The target is gamma-aminobutyric acid receptor-associated protein-like 1.

Target sequence: MKFQYKEDHPFEYRKKEGEKIRKKYPDRVPVIVEKAPKARVPDLDKRKYLVPSDLTVGQFYFLIRKRIHLRPEDALFFFVNNTIPPTSATMGQLYEDNREEDYFLYVAYSDESVYGK

Starting minibinder sequence: MDEEARKLSQRLAREVIRELIENGDESGLDFVDIFRVIYVDENGELWYVDVLVERHSFEFILDRIN

This is the structural model for those sequences.
């Protein structure tokens, strides 16, 4: 999956930041959230989130919906590694399973149930 | 919007930002930092208050626990 954050910042910069944040805030996980390509939903004005490890994916989903001002009837899907994550998982569990080598978790959102469509 | 929840959220946001600055570590200020607290309203109902803190602002979101 393509993330603008990776285009904007070299790997070594991202890794140093991710490692530092994980050490400083062990109860939180650093997450990059971006709109998927071709998605017809609003962009987020901020991409970097420091998320409590015990927050569920479903709860984080709710917060992102509110931040982009979606109506209850509007569809939204998360993608991690081209897969829709289970809503009952914690963000800490999702991070441990899917974080990249730069110590960030990358989450895309879309109005379509297939990434990039 | 509950004014008391807003005041609580504002107080938490200011404390978080102050602590980050006093520790000389402003790297956390580039993140949207998310905090969850429990608030009891005047009717005794319980709410999650999720406070999203940025360098220059904050947002909060209420979600009734029941």
């Amino acid at each position: 999956m393509k993330f603008q954050y990776k285009e904007d910042h070299p790997f070594e910069y991202r890794k140093k930041e991710g490692e530092k944040i994980r050490k400083k805030y062990p109860d939180r996980v650093p997450v990059i959230v971006e709109k998927a390509p071709k998605a017809r939903v609003p962009d987020l004005d901020k991409r970097k989130y420091l998320v409590p490890s015990d927050l569920t994916v479903g709860q984080f989903y709710f917060l992102i919906r509110k931040r982009i001002h979606l109506r209850p009837e509007d569809a939204l899907f998360f993608f991690v590694n081209n897969t829709i994550p289970p809503t009952s998982a914690t963000m800490g569990q999702l991070y441990e399973d899917n974080r990249e080598e730069d110590y960030f978790l990358y989450v895309a959102y879309s109005d379509e149930s297939v990434y990039g469509k | 919007m509950d004014e008391e929840a807003r005041k609580l959220s504002q107080r938490l946001a200011r404390e978080v930002i102050r602590e980050l600055i006093e520790n000389g570590d402003e790297s956390g200020l580039d993140f949207v930092d998310i905090f969850r607290v429990i608030y009891v309203d005047e009717n005794g109902e319980l709410w999650y208050v999720d406070v999203l803190v940025e360098r220059h602002s904050f947002e909060f979101i209420l979600d009734r626990i029941n």

All structures and binding outcomes described here are computed predictions, not measurements.

The first trial puts tyrosine in place of the binder's Asp50 and glutamine in place of Asp63. The predicted change in binding is a large increase, and the variant becomes the incumbent, the design on which further mutations are made. Asp50, on the second strand, touches only the target's Leu63, whereas tyrosine also reaches Leu55, Gln59 and Phe62 and hydrogen bonds to Gln59. Binder residue 63 meets target Phe62 either way, and binder Arg36 gains a salt bridge to target Asp54. Better coverage of a largely nonpolar patch probably helps, although neither mutation is tested alone.

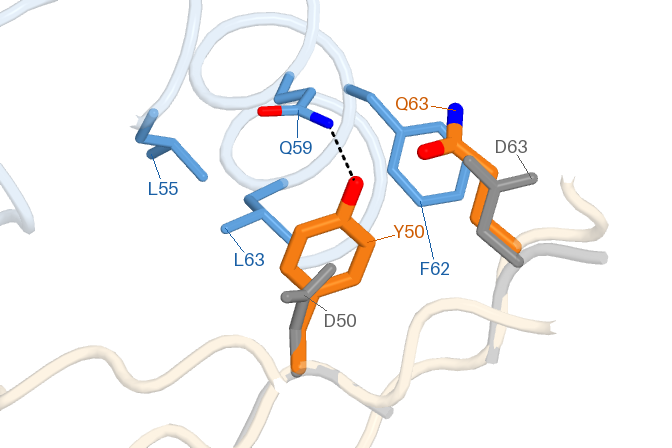
Tyrosine in place of Asp50 and glutamine in place of Asp63, with old side chains gray, new ones orange, and target Leu55, Gln59, Phe62 and Leu63 blue. Each close-up shows one of several predicted models, with close polar atoms joined by dashes; some don't hold up in repeat predictions, and the text doesn't count them.

The second trial places asparagine in place of the binder's Asp25 and leucine in place of Phe35. On this prediction, the pair would weaken binding, and it is dropped. Asp25, in the second helix, forms salt bridges with target Lys20 and Lys24, while the neutral asparagine finds no lasting partner. Leucine only grazes target Arg28, against which Phe35 rests, and binder Asp33 loses contact with target Leu50. Either mutation could be responsible.

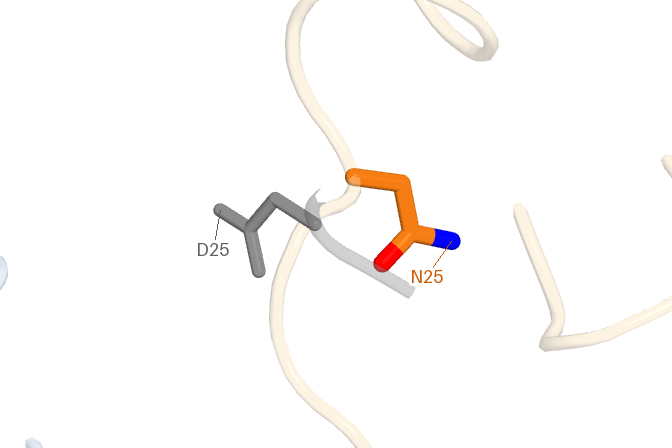
Asparagine in place of Asp25, with the old binder overlaid on the new pose and no target residue near enough to draw.

The third trial combines glutamine in place of the binder's Asp25 with valine in place of Tyr50. This variant is predicted to bind far less avidly than the incumbent. Glutamine lies against target Lys24 but cannot form the salt bridges, and the short valine retains only target Leu63 from the patch that tyrosine covers. Both losses plausibly contribute, and neither mutation is kept.

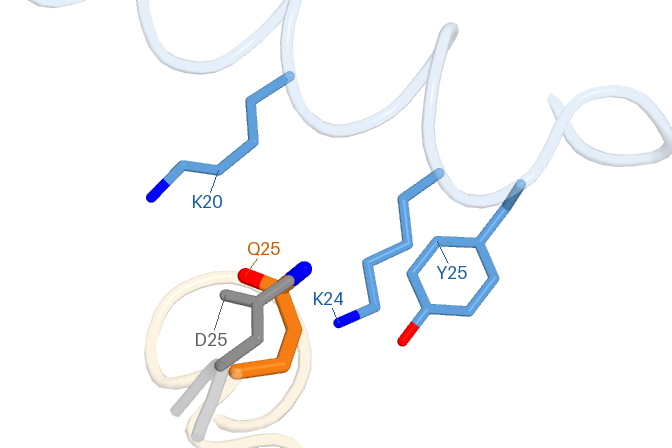
Glutamine in place of Asp25, shown with target Lys20, Lys24 and Tyr25.

In the fourth trial, with valine in place of the binder's Ile61, predicted recognition of the target about equals that of the incumbent. Both side chains extend from the third strand to the target's helical residues Phe62, Leu63 and Lys66. The extra carbon of isoleucine thus appears to add little, but with no gain from the exchange, Ile61 stays.

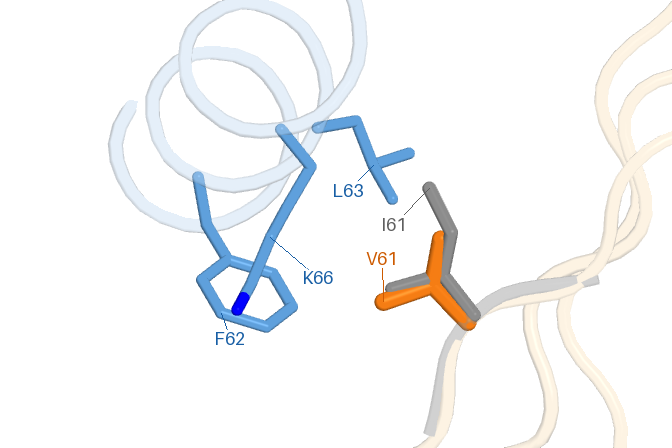
Valine in place of Ile61, shown with target Phe62, Leu63 and Lys66.

The fifth trial introduces aspartate in place of the binder's Ser27. The computed effect is an increase in binding, and the mutation is carried forward. Serine, in the second helix, hardly reaches target Lys20, whereas aspartate forms a salt bridge with it. The new carboxylate also sits against the target's like-charged Glu17, but the attraction seems to outweigh that repulsion.

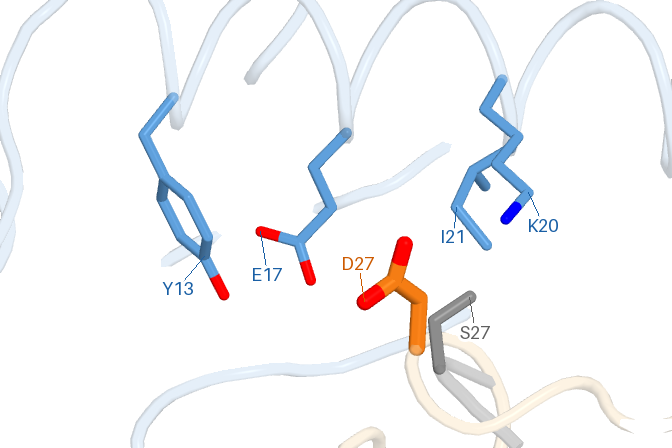
Aspartate in place of Ser27, shown with target Tyr13, Glu17, Lys20 and Ile21.

The sixth trial tests isoleucine in place of the binder's Asp33. As modelled, this would strengthen binding, and the variant becomes the incumbent. Aspartate, on the first strand, forms a salt bridge with target Arg28 and touches target Leu50. Isoleucine gives up the charge pair and packs against both residues. A branched hydrophobic side chain suits a strand and costs less to remove from water, which may more than repay the lost salt bridge.

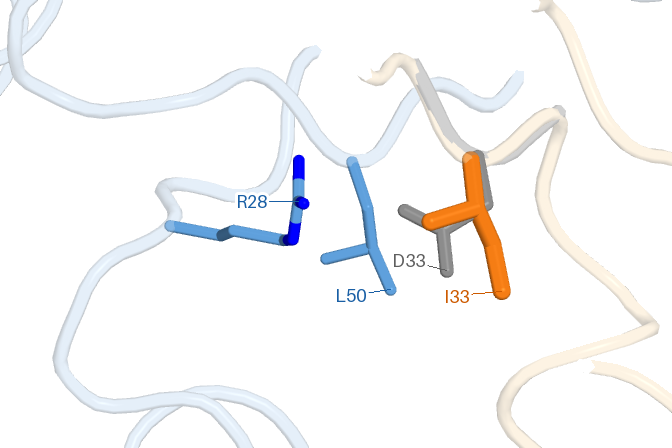
Isoleucine in place of Asp33, shown with target Arg28 and Leu50.

The seventh trial pairs glycine in place of the binder's Phe31 with methionine in place of Leu62. The variant is expected to bind less avidly than the incumbent and is set aside. From its loop, Phe31 nestles among target Ile21, Pro30, Lys48, Tyr49, Leu50 and Phe104, while glycine merely brushes Lys48. Binder residue 62 is marginal to the interface in either form. The emptied pocket is therefore the likelier cause, and a new salt bridge between binder Asp30 and target Lys48 apparently cannot compensate.

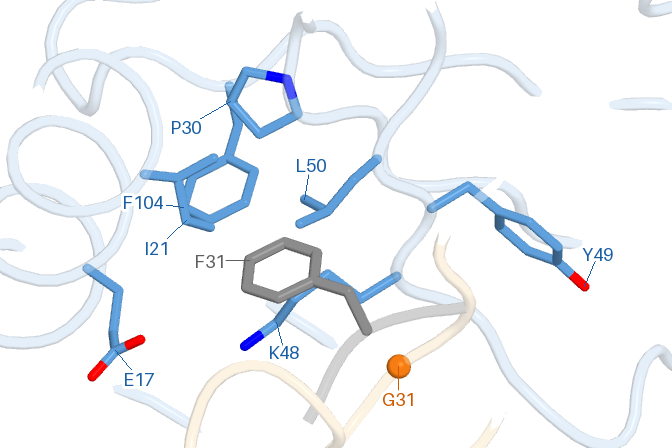
Glycine in place of Phe31, shown with target Glu17, Ile21, Pro30, Lys48, Tyr49, Leu50 and Phe104.

The eighth trial has glutamate in place of the binder's Lys7 and threonine in place of Ile61. Modelled recognition is about level with that of the incumbent, which is retained. Position 7, in the first helix, makes no persistent contact with either charge. Threonine only skims target Phe62, Leu63 and Lys66, and binder Val32 loses contact with target Arg67, suggesting that close packing at these points is dispensable.

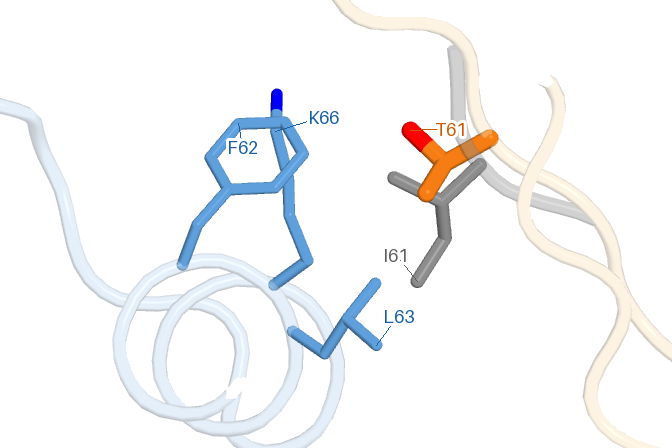
Threonine in place of Ile61, shown with target Phe62, Leu63 and Lys66.

The ninth trial puts proline in place of the binder's Val32. The predicted result is a large decrease in binding, so valine remains. The backbone of Val32 pairs with a target strand through hydrogen bonds to Lys48 and Leu50. Proline still rests on target Lys46 and Tyr49, but it has no amide hydrogen to donate, and the bond to Lys48 disappears along with the Arg67 contact. The neighbouring binder Phe31 also loses target Pro30 and Phe104, so disturbed strand pairing seems to unseat the aromatic anchor in part.

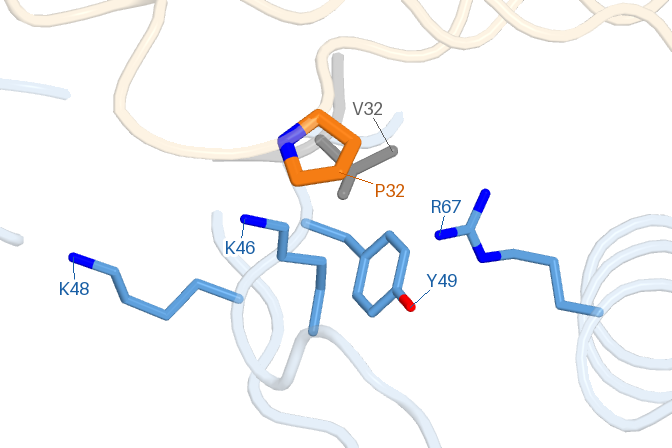
Proline in place of Val32, shown with target Lys46, Lys48, Tyr49 and Arg67.

The tenth trial uses lysine in place of the binder's Arg36 and leucine in place of Ile61. On this prediction, binding would be essentially no different, and neither mutation is adopted. Lysine loses arginine's salt bridge to target Asp54, yet preserves the hydrogen bonds to the Asp54 backbone and Gln59, as well as the packing against Leu55. Leucine keeps target Leu63 and Lys66 while releasing Phe62. These conservative exchanges appear to retain what matters.

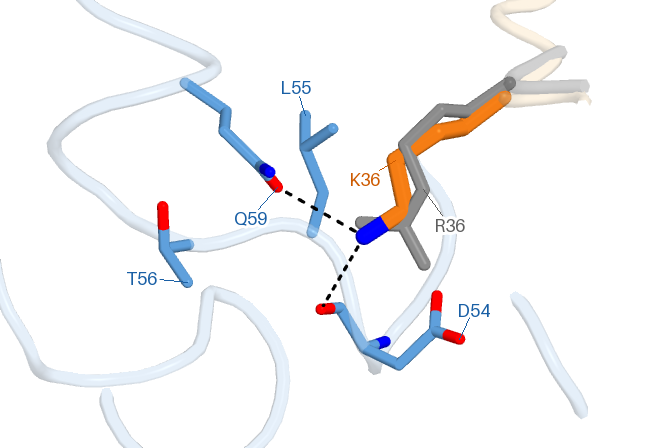
Lysine in place of Arg36, shown with target Asp54, Leu55, Thr56 and Gln59.

The eleventh trial examines leucine in place of the binder's Tyr50. This variant is predicted to bind about as well as the incumbent, so tyrosine stays. Leucine maintains contact with target Gln59 and Leu63 but not with Leu55 or Phe62. Among several shifts elsewhere, binder Asp30 gains a salt bridge to target Lys48, which may offset the loss. An aromatic ring seems unnecessary here if the side chain is sufficiently large and hydrophobic.

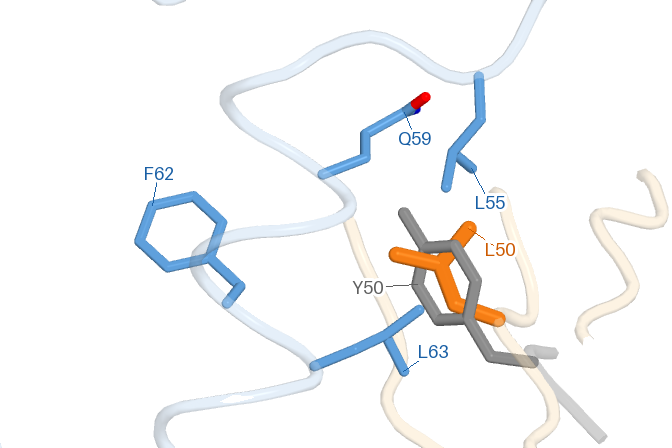
Leucine in place of Tyr50, shown with target Leu55, Gln59, Phe62 and Leu63.

The twelfth trial brings methionine in place of the binder's Ile33 and arginine in place of Ile34. Predicted recognition is far poorer than in the incumbent, and both are discarded. The variant cannot be placed reliably on the target, so its contacts are unknown. In the incumbent, Ile33 lies on target Arg28 and Leu50, and Ile34 sits among Pro52, Phe60 and Leu63. Forcing a long, charged arginine into that nonpolar pocket is a plausible cause, though methionine may contribute.

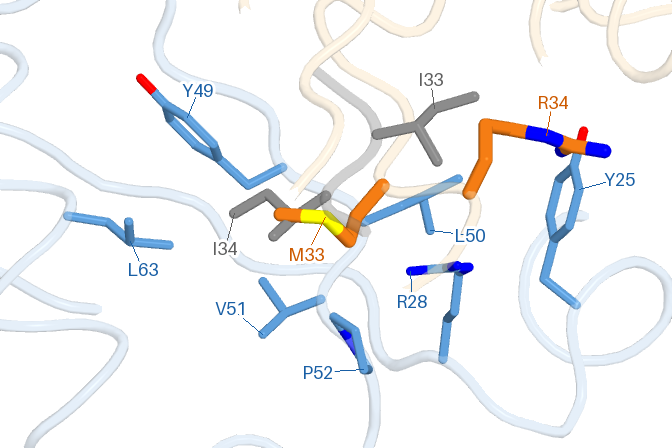
Methionine in place of Ile33 and arginine in place of Ile34, overlaid on the earlier design's pose with target Tyr25, Arg28, Tyr49, Leu50, Val51, Pro52 and Leu63.

The thirteenth trial sets lysine in place of the binder's Tyr50 and isoleucine in place of Gln63. Computed binding decreases sharply, and the incumbent stands. Of tyrosine's target partners, lysine holds only Leu63, while isoleucine meets target Phe62 just as glutamine does. Binder Arg36 also loses its hydrogen bond to the target's Asp54 backbone. The mutations are not separated, but lysine fits a pattern at binder position 50: like aspartate and valine, it covers little of the patch and occurs in a much less favored design.

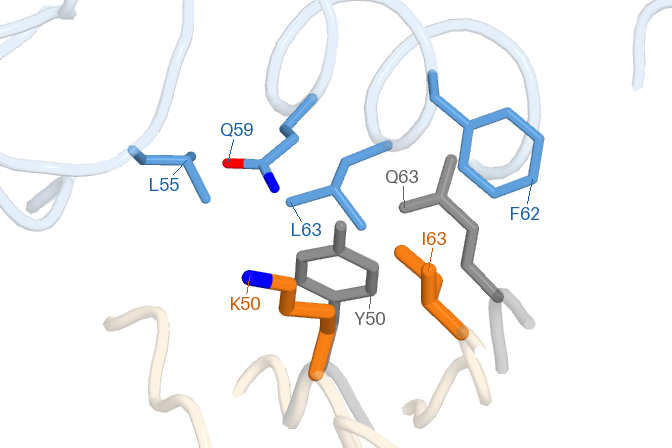
Lysine in place of Tyr50 and isoleucine in place of Gln63, shown with target Leu55, Gln59, Phe62 and Leu63.

The fourteenth trial combines alanine in place of the binder's Leu20 with asparagine in place of Asp25. According to the prediction, the pair would strengthen binding, and both are carried forward. Alanine, in the first helix, largely withdraws from target Tyr25. Asparagine forgoes the salt bridge to target Lys24 but lies against both Lys24 and Tyr25, with a backbone hydrogen bond to the latter. Binder Gly24 adds a backbone hydrogen bond to target Lys24.

The same asparagine finds no stable contact in the second trial, so context evidently matters. Removing the bulky leucine may let this segment settle closer, and binder Asp27 is now available to pair with target Lys20. Neither explanation is tested separately.

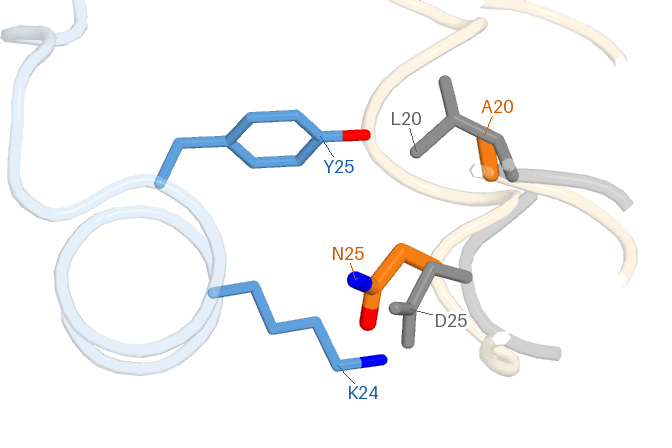
Alanine in place of Leu20 and asparagine in place of Asp25, shown with target Lys24 and Tyr25.

The fifteenth trial tests glycine in place of the binder's Ile34. The variant is expected to bind far less avidly than the incumbent and is rejected. Backbone hydrogen bonds to target Arg28 and Leu50 survive, but the packing against Pro52, Phe60 and Leu63 vanishes. This single mutation suggests that strand pairing cannot substitute for a filled pocket, although glycine's flexibility may add to the cost.

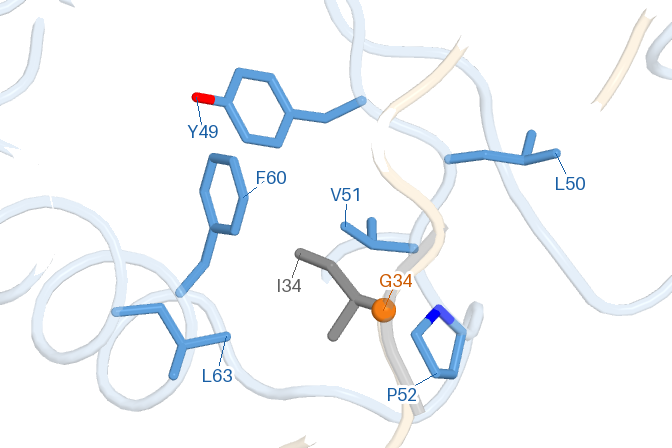
Glycine in place of Ile34, shown with target Tyr49, Leu50, Val51, Pro52, Phe60 and Leu63.

The sixteenth trial introduces asparagine in place of the binder's Gly24 and glutamate in place of Ile61. Modelled recognition is much poorer than in the incumbent, and neither is kept. The loop's hydrogen bond to target Lys24 is lost, and binder Asn25 parts from target Lys24 and Tyr25, perhaps because the loop needs a conformation that glycine adopts more easily. Glutamate keeps target Leu63 and Lys66 but loses Phe62 and brings a charge to a partly nonpolar surface. The loss cannot be assigned to either mutation alone.

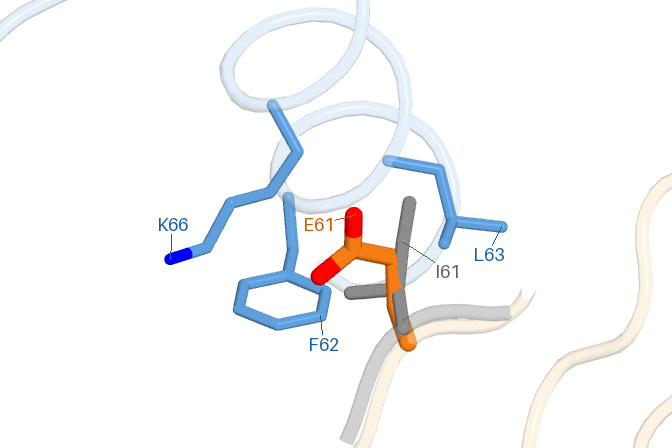
Glutamate in place of Ile61, shown with target Phe62, Leu63 and Lys66.

The best design overall is that of the fourteenth trial, carrying Ala20, Asn25, Asp27, Ile33, Tyr50 and Gln63. It is predicted to bind far better than the starting design, and its interface is modelled with confidence.

Final minibinder sequence: MDEEARKLSQRLAREVIREAIENGNEDGLDFVIIFRVIYVDENGELWYVYVLVERHSFEFILQRIN

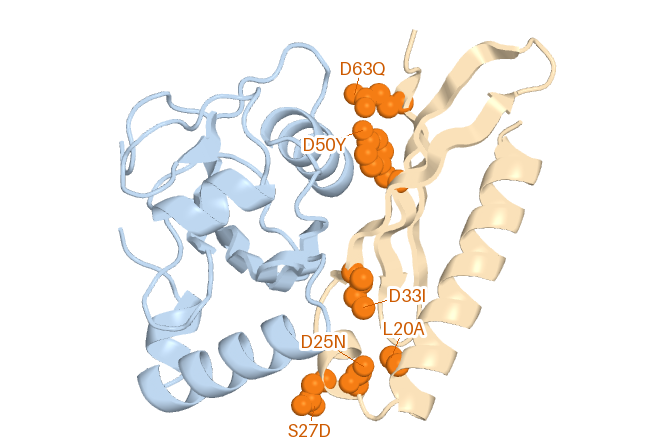
The whole final complex, with the target pale blue, the binder pale orange and side chains that differ from the start as orange spheres.

Against this target, the predictions favor a binder strand that pairs with target Lys48 and Leu50 through the backbone of positions 32 and 34, with a hydrophobic anchor on either side. The binder's aromatic Phe31 fills the pocket around target Ile21, Pro30 and Phe104, and its aliphatic Ile34 fills the one formed by Pro52, Phe60 and Leu63. At binder position 33, isoleucine is preferred to aspartate, and at position 50 a large side chain such as tyrosine or leucine suits the surface around target Gln59 and Leu63.

At the margins, the predictions favor aspartate at binder position 27, facing target Lys20, and the combination of Ala20, Gly24 and Asn25 beside target Lys24 and Tyr25. Binder position 36 accepts arginine or lysine, and position 61 tolerates isoleucine, valine, leucine or threonine. The clearest things to avoid are proline at position 32 and an empty pocket at position 34. Paired mutations also argue, less directly, against removing the ring at 31, replacing Gly24, using valine at 50, or placing a charge at 34, 50 or 61.